Client: The target is a phage protein of the N4 Gp49/phage Sf6 gene 66 family, from Gammaproteobacteria.

Target sequence: MTERVTQEHLESIITDKKFHRLTETLTICVLTLRNGFTVTGESACVSPATYNQEIGERIAFENAFNKLWQLEGYVLKNKLAGF

Starting nanobody: QVQLVESGGGLVQAGDSLRLSCAASGRTFSIKFSGWFRQALGKEREFVAVISRWLGITYYTDSVKGRFTISRDNAKNTVYLQMNSLKPEDTAVYYCARSAKPMTEDYYDESEYDYWGQGTQVTVSS

Predicted starting complex, target first:
């Protein structure tokens, strides 16, 4: 009996992942969850000269993923409280 | 709030391997990414490697690519640096560093890191 959020659970609820370069130094990751909710994460660099698309996308994804902990923690807390 | 302790340094010969460990204690739930830096005598401290907390994204300075591997064990709040094919040029004090800030593309910059260990000496004889 484990009523907790796990990383495997968070990975399982992501249904779509898209990336957008919004400025010369900013990349956004948009995650869509299985209930249709969206979460974003960003990656920035100081100068356009240091921009790297692959690095920016991976970092933006990491930062978006980190936000899922609090969201799914809230969902679990509601479930345990009878909502 | 977070304290870091490095271990695993020592004196070895060129070609040998060493594994560094960095154990974290305190309020570790806030850590977003971790890295290793090194400082050779008479030189400025330089970036070696970084790893992100959740997805395990890694990057390395060019001089260690293919020889060093950063890894982490989130359950133990520990980060490792496996150093293979060591060269005399790798001789330095190695510092563990960790950040509670979201990772950025400037992960090689010391100012991105909030917590630092005391350092562990690695000496590679020719």
């Amino acid at each position: 009996m484990t009523e907790r959020v796990t990383q495997e659970h968070l990975e399982s609820i992501i249904t779509d992942k898209k990336f957008h370069r919004l400025t010369e130094t900013l990349t956004i990751c948009v995650l869509t969850l299985r209930n249709g909710f969206t979460v974003t994460g960003e990656s920035a660099c100081v100068s356009p000269a240091t921009y790297n698309q692959e690095i920016g996308e991976r970092i933006a994804f990491e930062n978006a993923f980190n936000k899922l902990w609090q969201l799914e923690g809230y969902v679990l807390k509601n479930k345990l409280a009878g909502f | 709030q977070v304290q870091l302790v490095e271990s695993g340094g020592g004196l070895v010969q060129a070609g040998d391997s060493l594994r560094l460990s960095c154990a974290a204690s305190g309020r570790t739930f806030s850590i977003k990414f971790s890295g290793w830096f090194r400082q050779a005598l008479g030189k400025e401290r330089e970036f070696v490697a970084v790893i992100s907390r959740w997805l395990g994204i890694t990057y390395y300075t060019d001089s260690v690519k293919g020889r060093f591997t950063i890894s982490r064990d989130n359950a133990k709040n520990t980060v490792y640096l496996q150093m293979n094919s060591l060269k005399p040029e790798d001789t330095a004090v190695y510092y563990c560093a960790r950040s509670a800030k979201p990772m950025t593309e400037d992960y090689y910059d010391e100012s991105e890191y909030d917590y630092w260990g005391q350092g562990t000496q690695v000496t590679v004889s020719s």

Consultant: All structures and binding effects here are computed, not measured, and may be mistaken.

Client: Numbering each chain sequentially, the first step makes the binder swaps P102I and M103F in CDR3. What happens?

Consultant: P102 grazes target N63, while M103 rests on target I59 and hydrogen-bonds to N63 through its backbone. The variant ranks lower than the parent, meaning the best design so far. The new side chains add packing on target N63 and E62, but binder E105 loses its bonds to target A44 and N52, so the extra bulk may shift the loop.

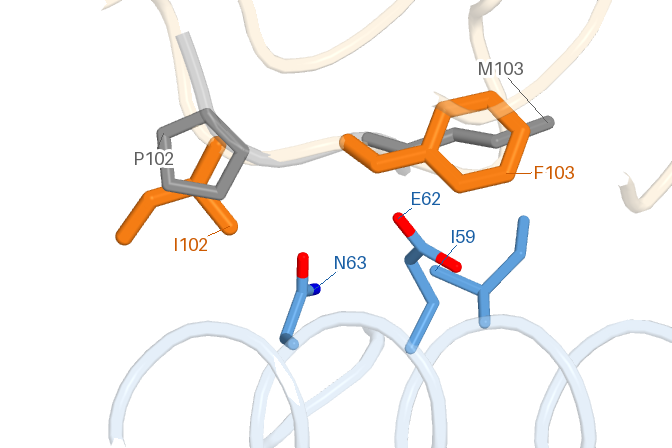
P102I and M103F by target I59, E62 and N63, with old side chains gray, new ones orange and target residues blue. In every panel, a dashed line is a polar contact in that particular model; the text counts only contacts that most of the models share.

Client: What about W54Y and L55F in CDR2?

Consultant: W54 lies against target E62, F65, N66 and W69, and L55 against F61, E62 and F65, all helical residues. This pair is predicted to bind worse. Those contacts survive, and the phenylalanine adds target E11, so the contacts don't explain the drop.

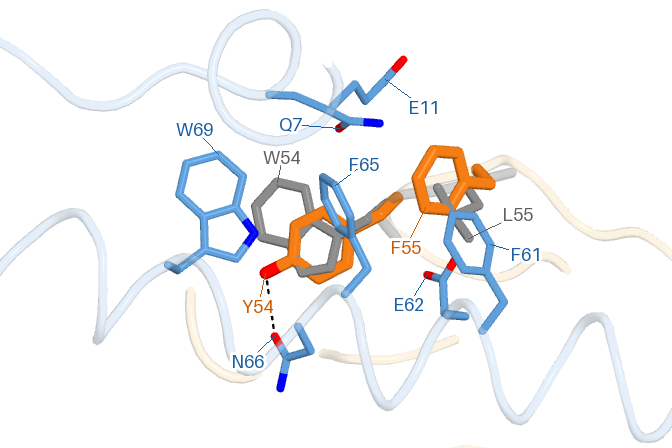
W54Y and L55F with target E11, F61, F65 and W69.

Client: And W54K with Y59F?

Consultant: Besides packing, W54 hydrogen-bonds to target Q7, E62 and N66. Y59 leans on target I55 and bonds to R58. The design ranks far lower, with no reliable placement on the target. Lysine probably covers the aromatic patch poorly, and phenylalanine lacks tyrosine's bonding hydroxyl, so either could matter.

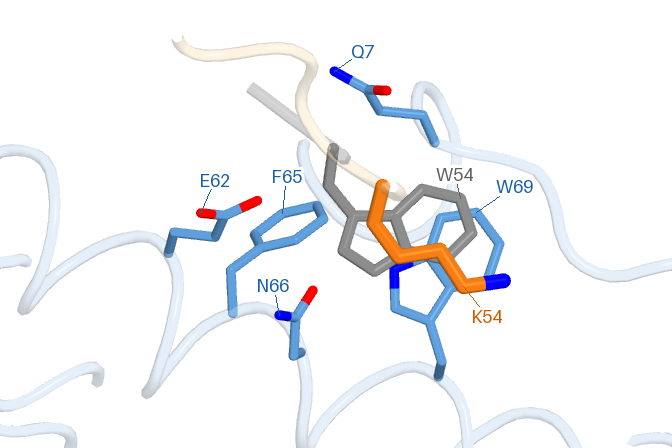
W54K among target Q7, E62, F65, N66 and W69.

Client: How do I57S and Y59R fare?

Consultant: Both old residues meet target R58, I57 by packing and Y59 by a hydrogen bond. Binding is predicted to be much worse, and the complex is too uncertain to read. Serine offers less nonpolar surface, and the new arginine might repel the target's.

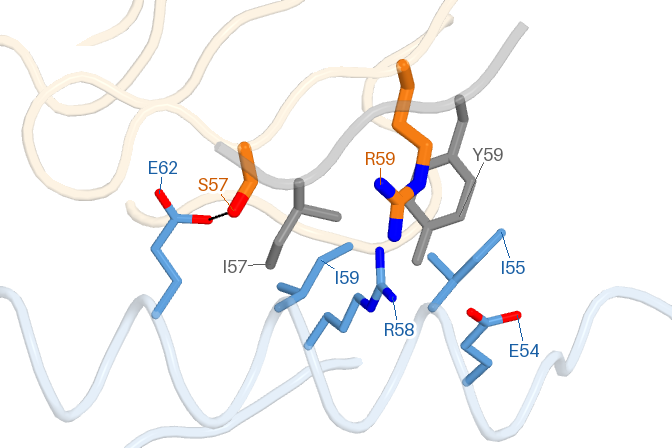
I57S and Y59R near target I55, R58 and I59.

Client: Suppose the swaps are I57K and D106S.

Consultant: I57 sits against target R58, while D106 touches target V46 and bonds to its backbone. By the model, this variant is far less likely to bind, and no dependable arrangement emerges. A positive charge beside R58 is a plausible cause, though this step cannot separate the swaps.

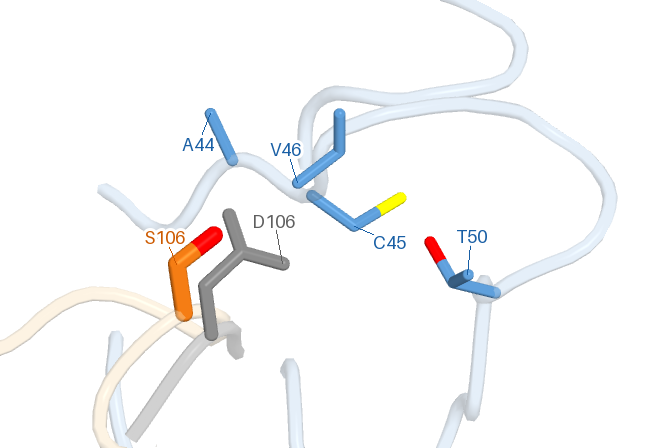
D106S beside target A44, C45, V46 and T50.

Client: What comes of L55A with Y59H?

Consultant: L55 covers target F61, E62 and F65, and Y59 meets target I55 and R58. The result ranks far below the parent, without a trustworthy binding geometry. Both side chains shrink, which may leave too little packing along the helix.

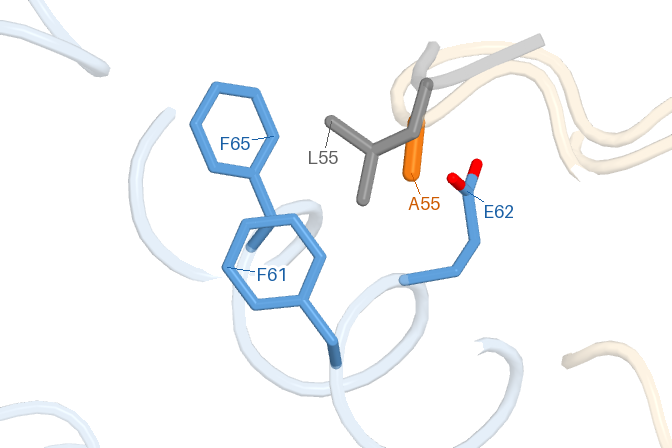
L55A facing target F61, E62 and F65.

Client: And L55N with Y59M, at the same positions?

Consultant: The leucine's packing on target F61 and F65 is again involved, as is the tyrosine's bond to target R58. Predicted binding is worse. Asparagine still meets both rings and adds a hydrogen bond to target E62, while methionine keeps target I55 but loses R58. The new bond seemingly cannot repay that loss and a more polar surface against the rings.

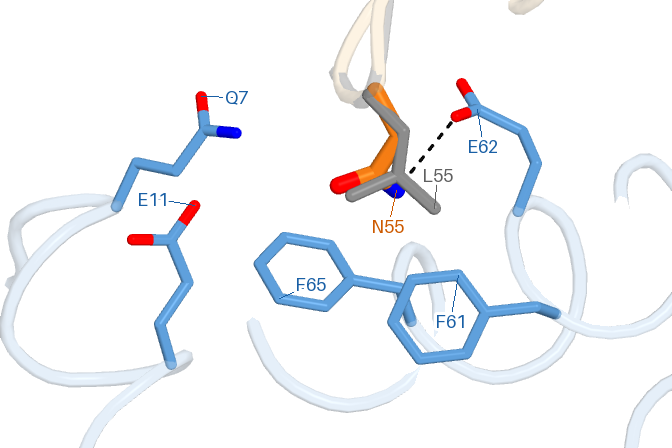
L55N with target Q7, E11, F61, E62 and F65.

Client: What do L55R and M103K do?

Consultant: L55 nestles against target F61 and F65, and M103 against target I59. The variant ranks much lower, and its position on the target is unresolved. Both swaps bring charge to nonpolar surfaces, where shedding water is probably costly.

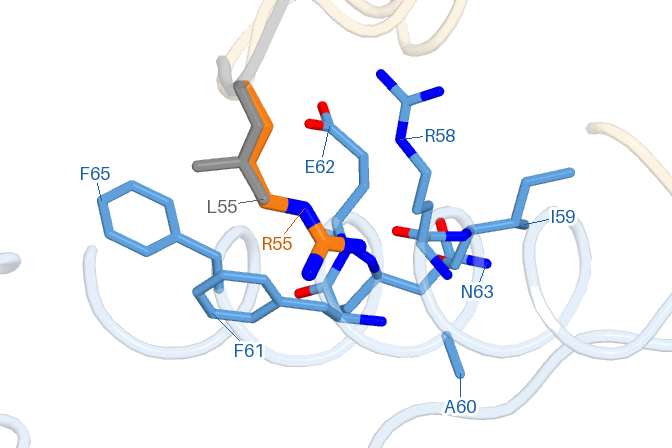
L55R laid onto the parent's pose, near target F61, E62 and F65.

Client: How about M103N and D106W?

Consultant: M103 contacts target I59 and N63, and D106 holds the target loop at V46. The model finds binding far less likely and offers no credible complex. Asparagine may be too short and polar for I59, or tryptophan may crowd the loop.

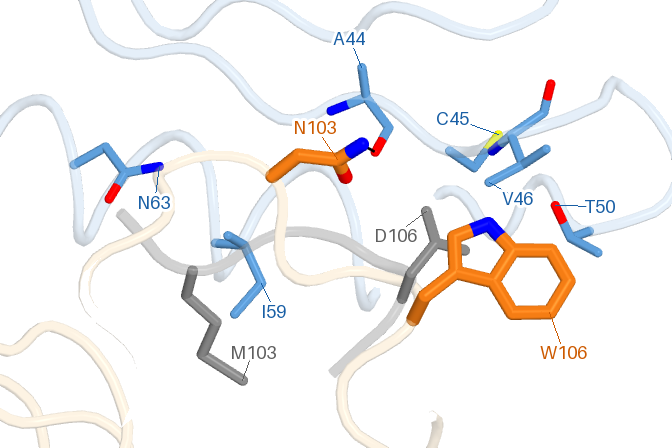
M103N and D106W around target V46, I59 and N63.

Client: What about D106S together with Y108W?

Consultant: D106 has that bond to the backbone of target V46, and Y108 only brushes target T50. This design ranks higher and becomes the parent, with both swaps carried forward. Serine just skims V46, and tryptophan finds no lasting partner. Binder E105 gains target I59 but gives up A44 and N52 hydrogen bonds and G56 packing. These contacts don't explain the gain. Since D106S is tolerated here, I57K looks the likelier problem in their earlier pairing.

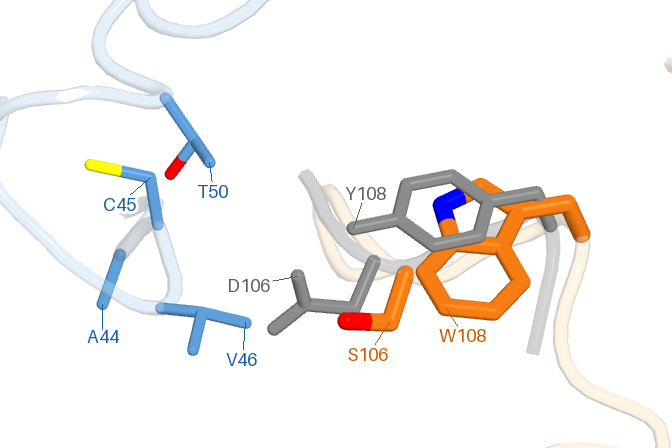
D106S and Y108W by target A44, C45, V46 and T50.

Client: From that parent, what follows from K32L and I57L?

Consultant: K32, in CDR1, rests on target N66, and I57 on target R58. The pair is predicted to bind worse. Binder L57 keeps R58 and adds target I59, but binder L32 hardly reaches N66. Losing lysine's reach may outweigh the added packing.

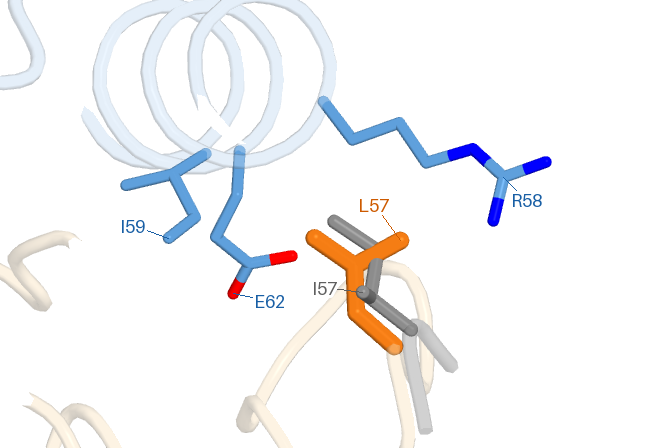
I57L against target R58, I59 and E62.

Client: And R53E with L55Y?

Consultant: Both old residues bond to target E62 through their backbones, and L55 also lies on target F61 and F65. The variant falls far down the ranking, with no convincing fit. Glutamate may repel E62, and tyrosine may suit the leucine's space poorly.

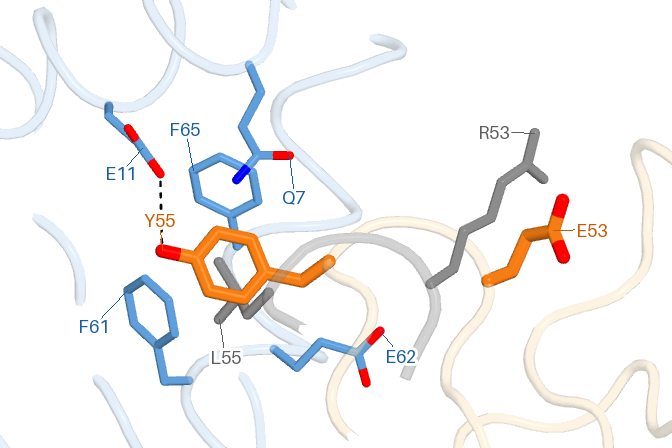
R53E and L55Y near target F61, E62 and F65.

Client: Where do P102R and T104D land?

Consultant: P102 and T104 make only glancing contact, with target N63 and I59 respectively. The design ranks lower. Arginine forms a salt bridge with target E42, while aspartate sits loosely by target A44 and I59. The bridge may earn too little to offset an unpaired charge near nonpolar residues.

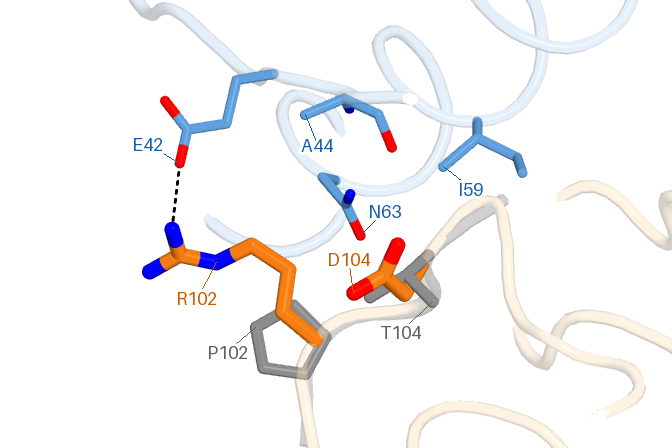
P102R and T104D with target E42, A44, I59 and N63.

Client: What happens with R53K and M103E?

Consultant: R53 gives a backbone bond to target E62, and M103 covers target I59. Much worse binding is predicted, and no new contacts can be trusted. Lysine preserves the charge, so suspicion falls on glutamate beside I59, echoing the other polar replacements of M103.

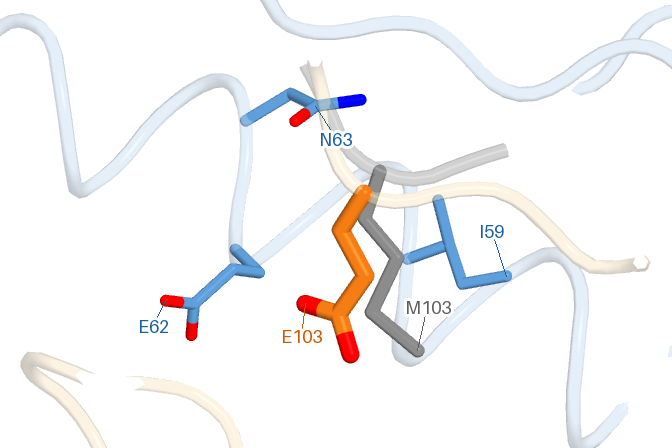
M103E beside target I59, E62 and N63.

Client: How does P102F with S106N compare?

Consultant: P102 lightly touches target N63, as S106 does target V46. The variant ranks about level with the parent, which stays. Phenylalanine spreads over target N63, N66 and K67, and asparagine remains marginal. Binder W54 loses its hydrogen bond to N66, so gain and loss may cancel.

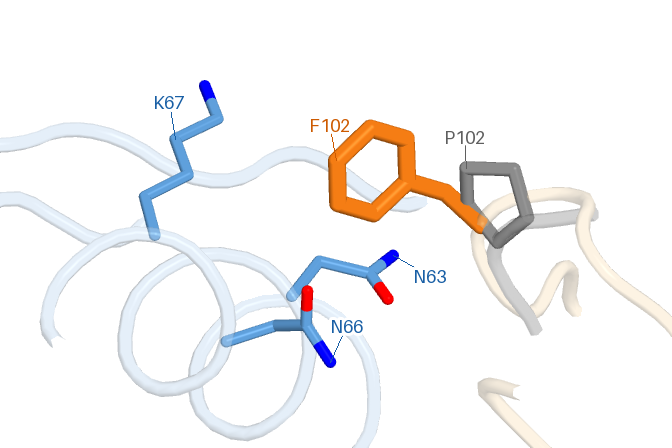
P102F alongside target N63, N66 and K67.

Client: What about L55I and I57F?

Consultant: L55 contacts target F61, E62 and F65, while I57 packs only against target R58. This design is predicted to bind better, and both swaps pass into the new parent. Isoleucine keeps the leucine's contacts, and phenylalanine spans target I55, R58 and I59. Binder G56 also gains a backbone bond to R58. Broader coverage of the helix by the ring is a likely reason, though neither swap is tested alone.

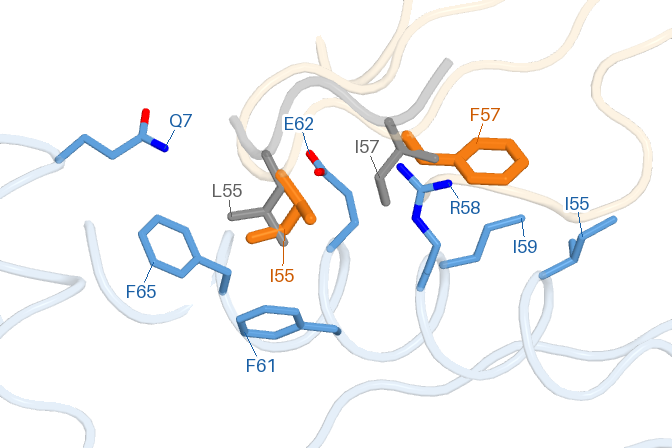
L55I and I57F with target I55, R58, I59, F61 and F65.

Client: On that background, what do R53Q and I55G do?

Consultant: Binder R53 and I55 both make backbone bonds to target E62, and the isoleucine packs against target F61 and F65. Binding becomes far less likely, by the model. Neither new residue holds a stable contact, and binder W54 loses its backbone bonds to target Q7 and E62. Glycine removes a side chain and adds flexibility, which could unseat this stretch of CDR2.

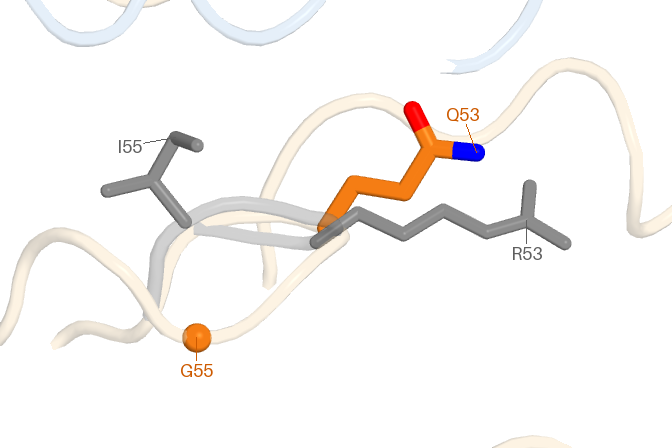
R53Q and I55G, with the old binder laid onto the new pose and no target residue near enough to draw.

Client: And S52G with W54F?

Consultant: S52 hydrogen-bonds to target E62, and W54 to target N66 while lying across E62, F65 and W69. The variant ranks far lower. Phenylalanine retains the backbone bonds and most packing, but loses the N66 bond and the packing on E62, which glycine scarcely reaches. Aromatic contact alone apparently cannot replace that network.

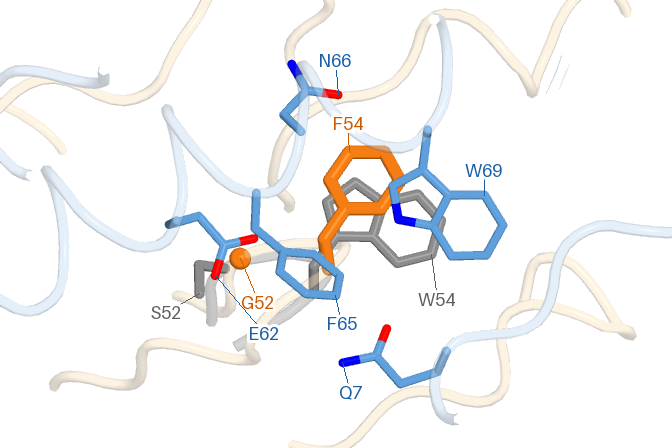
S52G and W54F among target E62, F65, N66 and W69.

Client: How do P102K and E105I turn out?

Consultant: P102 skims target N63. E105 now bonds to target S43 and packs along S43, A44, C45, I55 and I59. The prediction is for worse binding. Lysine forms a salt bridge with target E42, but isoleucine loses S43 and A44. Releasing that strand may cost more than the bridge returns.

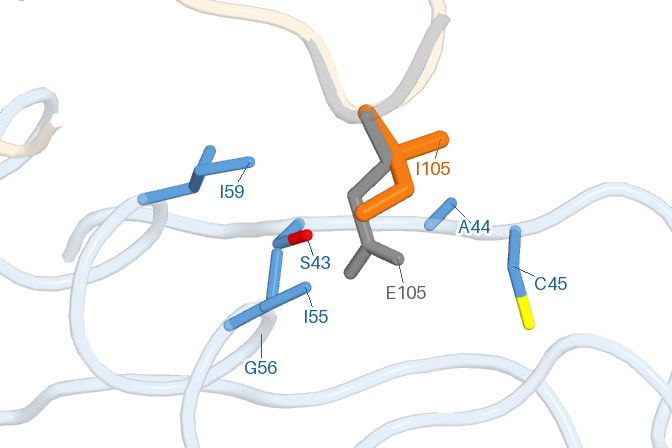
E105I by target S43, A44, C45, I55 and I59.

Client: Which design is best overall?

Consultant: The one carrying L55I, I57F, D106S and Y108W. It ranks far higher than the start, and its interface is predicted with confidence.

Final sequence: QVQLVESGGGLVQAGDSLRLSCAASGRTFSIKFSGWFRQALGKEREFVAVISRWIGFTYYTDSVKGRFTISRDNAKNTVYLQMNSLKPEDTAVYYCARSAKPMTESYWDESEYDYWGQGTQVTVSS

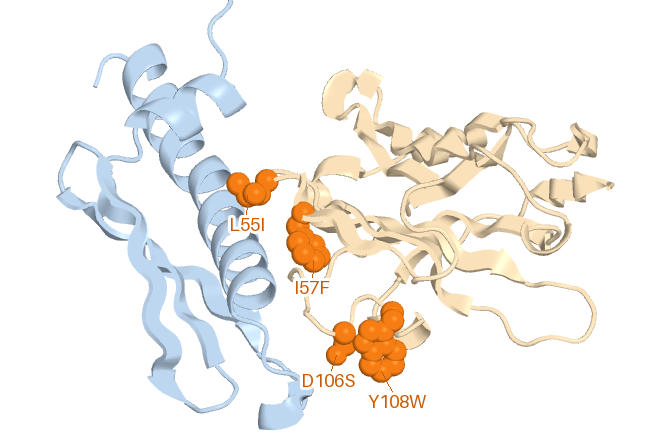
The whole final complex, with the target pale blue, the binder pale orange and side chains that differ from the start as orange spheres.

Client: So what does this target want from a binder?

Consultant: The predictions favor a CDR2 that combines close packing with hydrogen bonds to target E62, supplied by binder S52 and the backbone of positions 53 to 55. They favor tryptophan at 54 against target F65, N66 and W69, and a branched aliphatic residue at 55 against target F61 and F65. Phenylalanine at 57 covers target I55, R58 and I59, with tyrosine at 59 also on that isoleucine. In CDR1, K32 is retained against target N66.

In CDR3, they favor flexible, nonpolar methionine at 103 over target I59, and glutamate at 105 reaching the strand at target S43 and A44. Binder S106 and W108 belong to the best design but have no clear interface role.

The predictions argue against charged or tiny residues at the binder's packing positions 54, 55, 57 and 103, and against removing the bonds to target E62. Extra contacts from binder position 102, even salt bridges to target E42, bring no predicted gain in the combinations tried. Because every step pairs two swaps, each single-position preference remains an inference.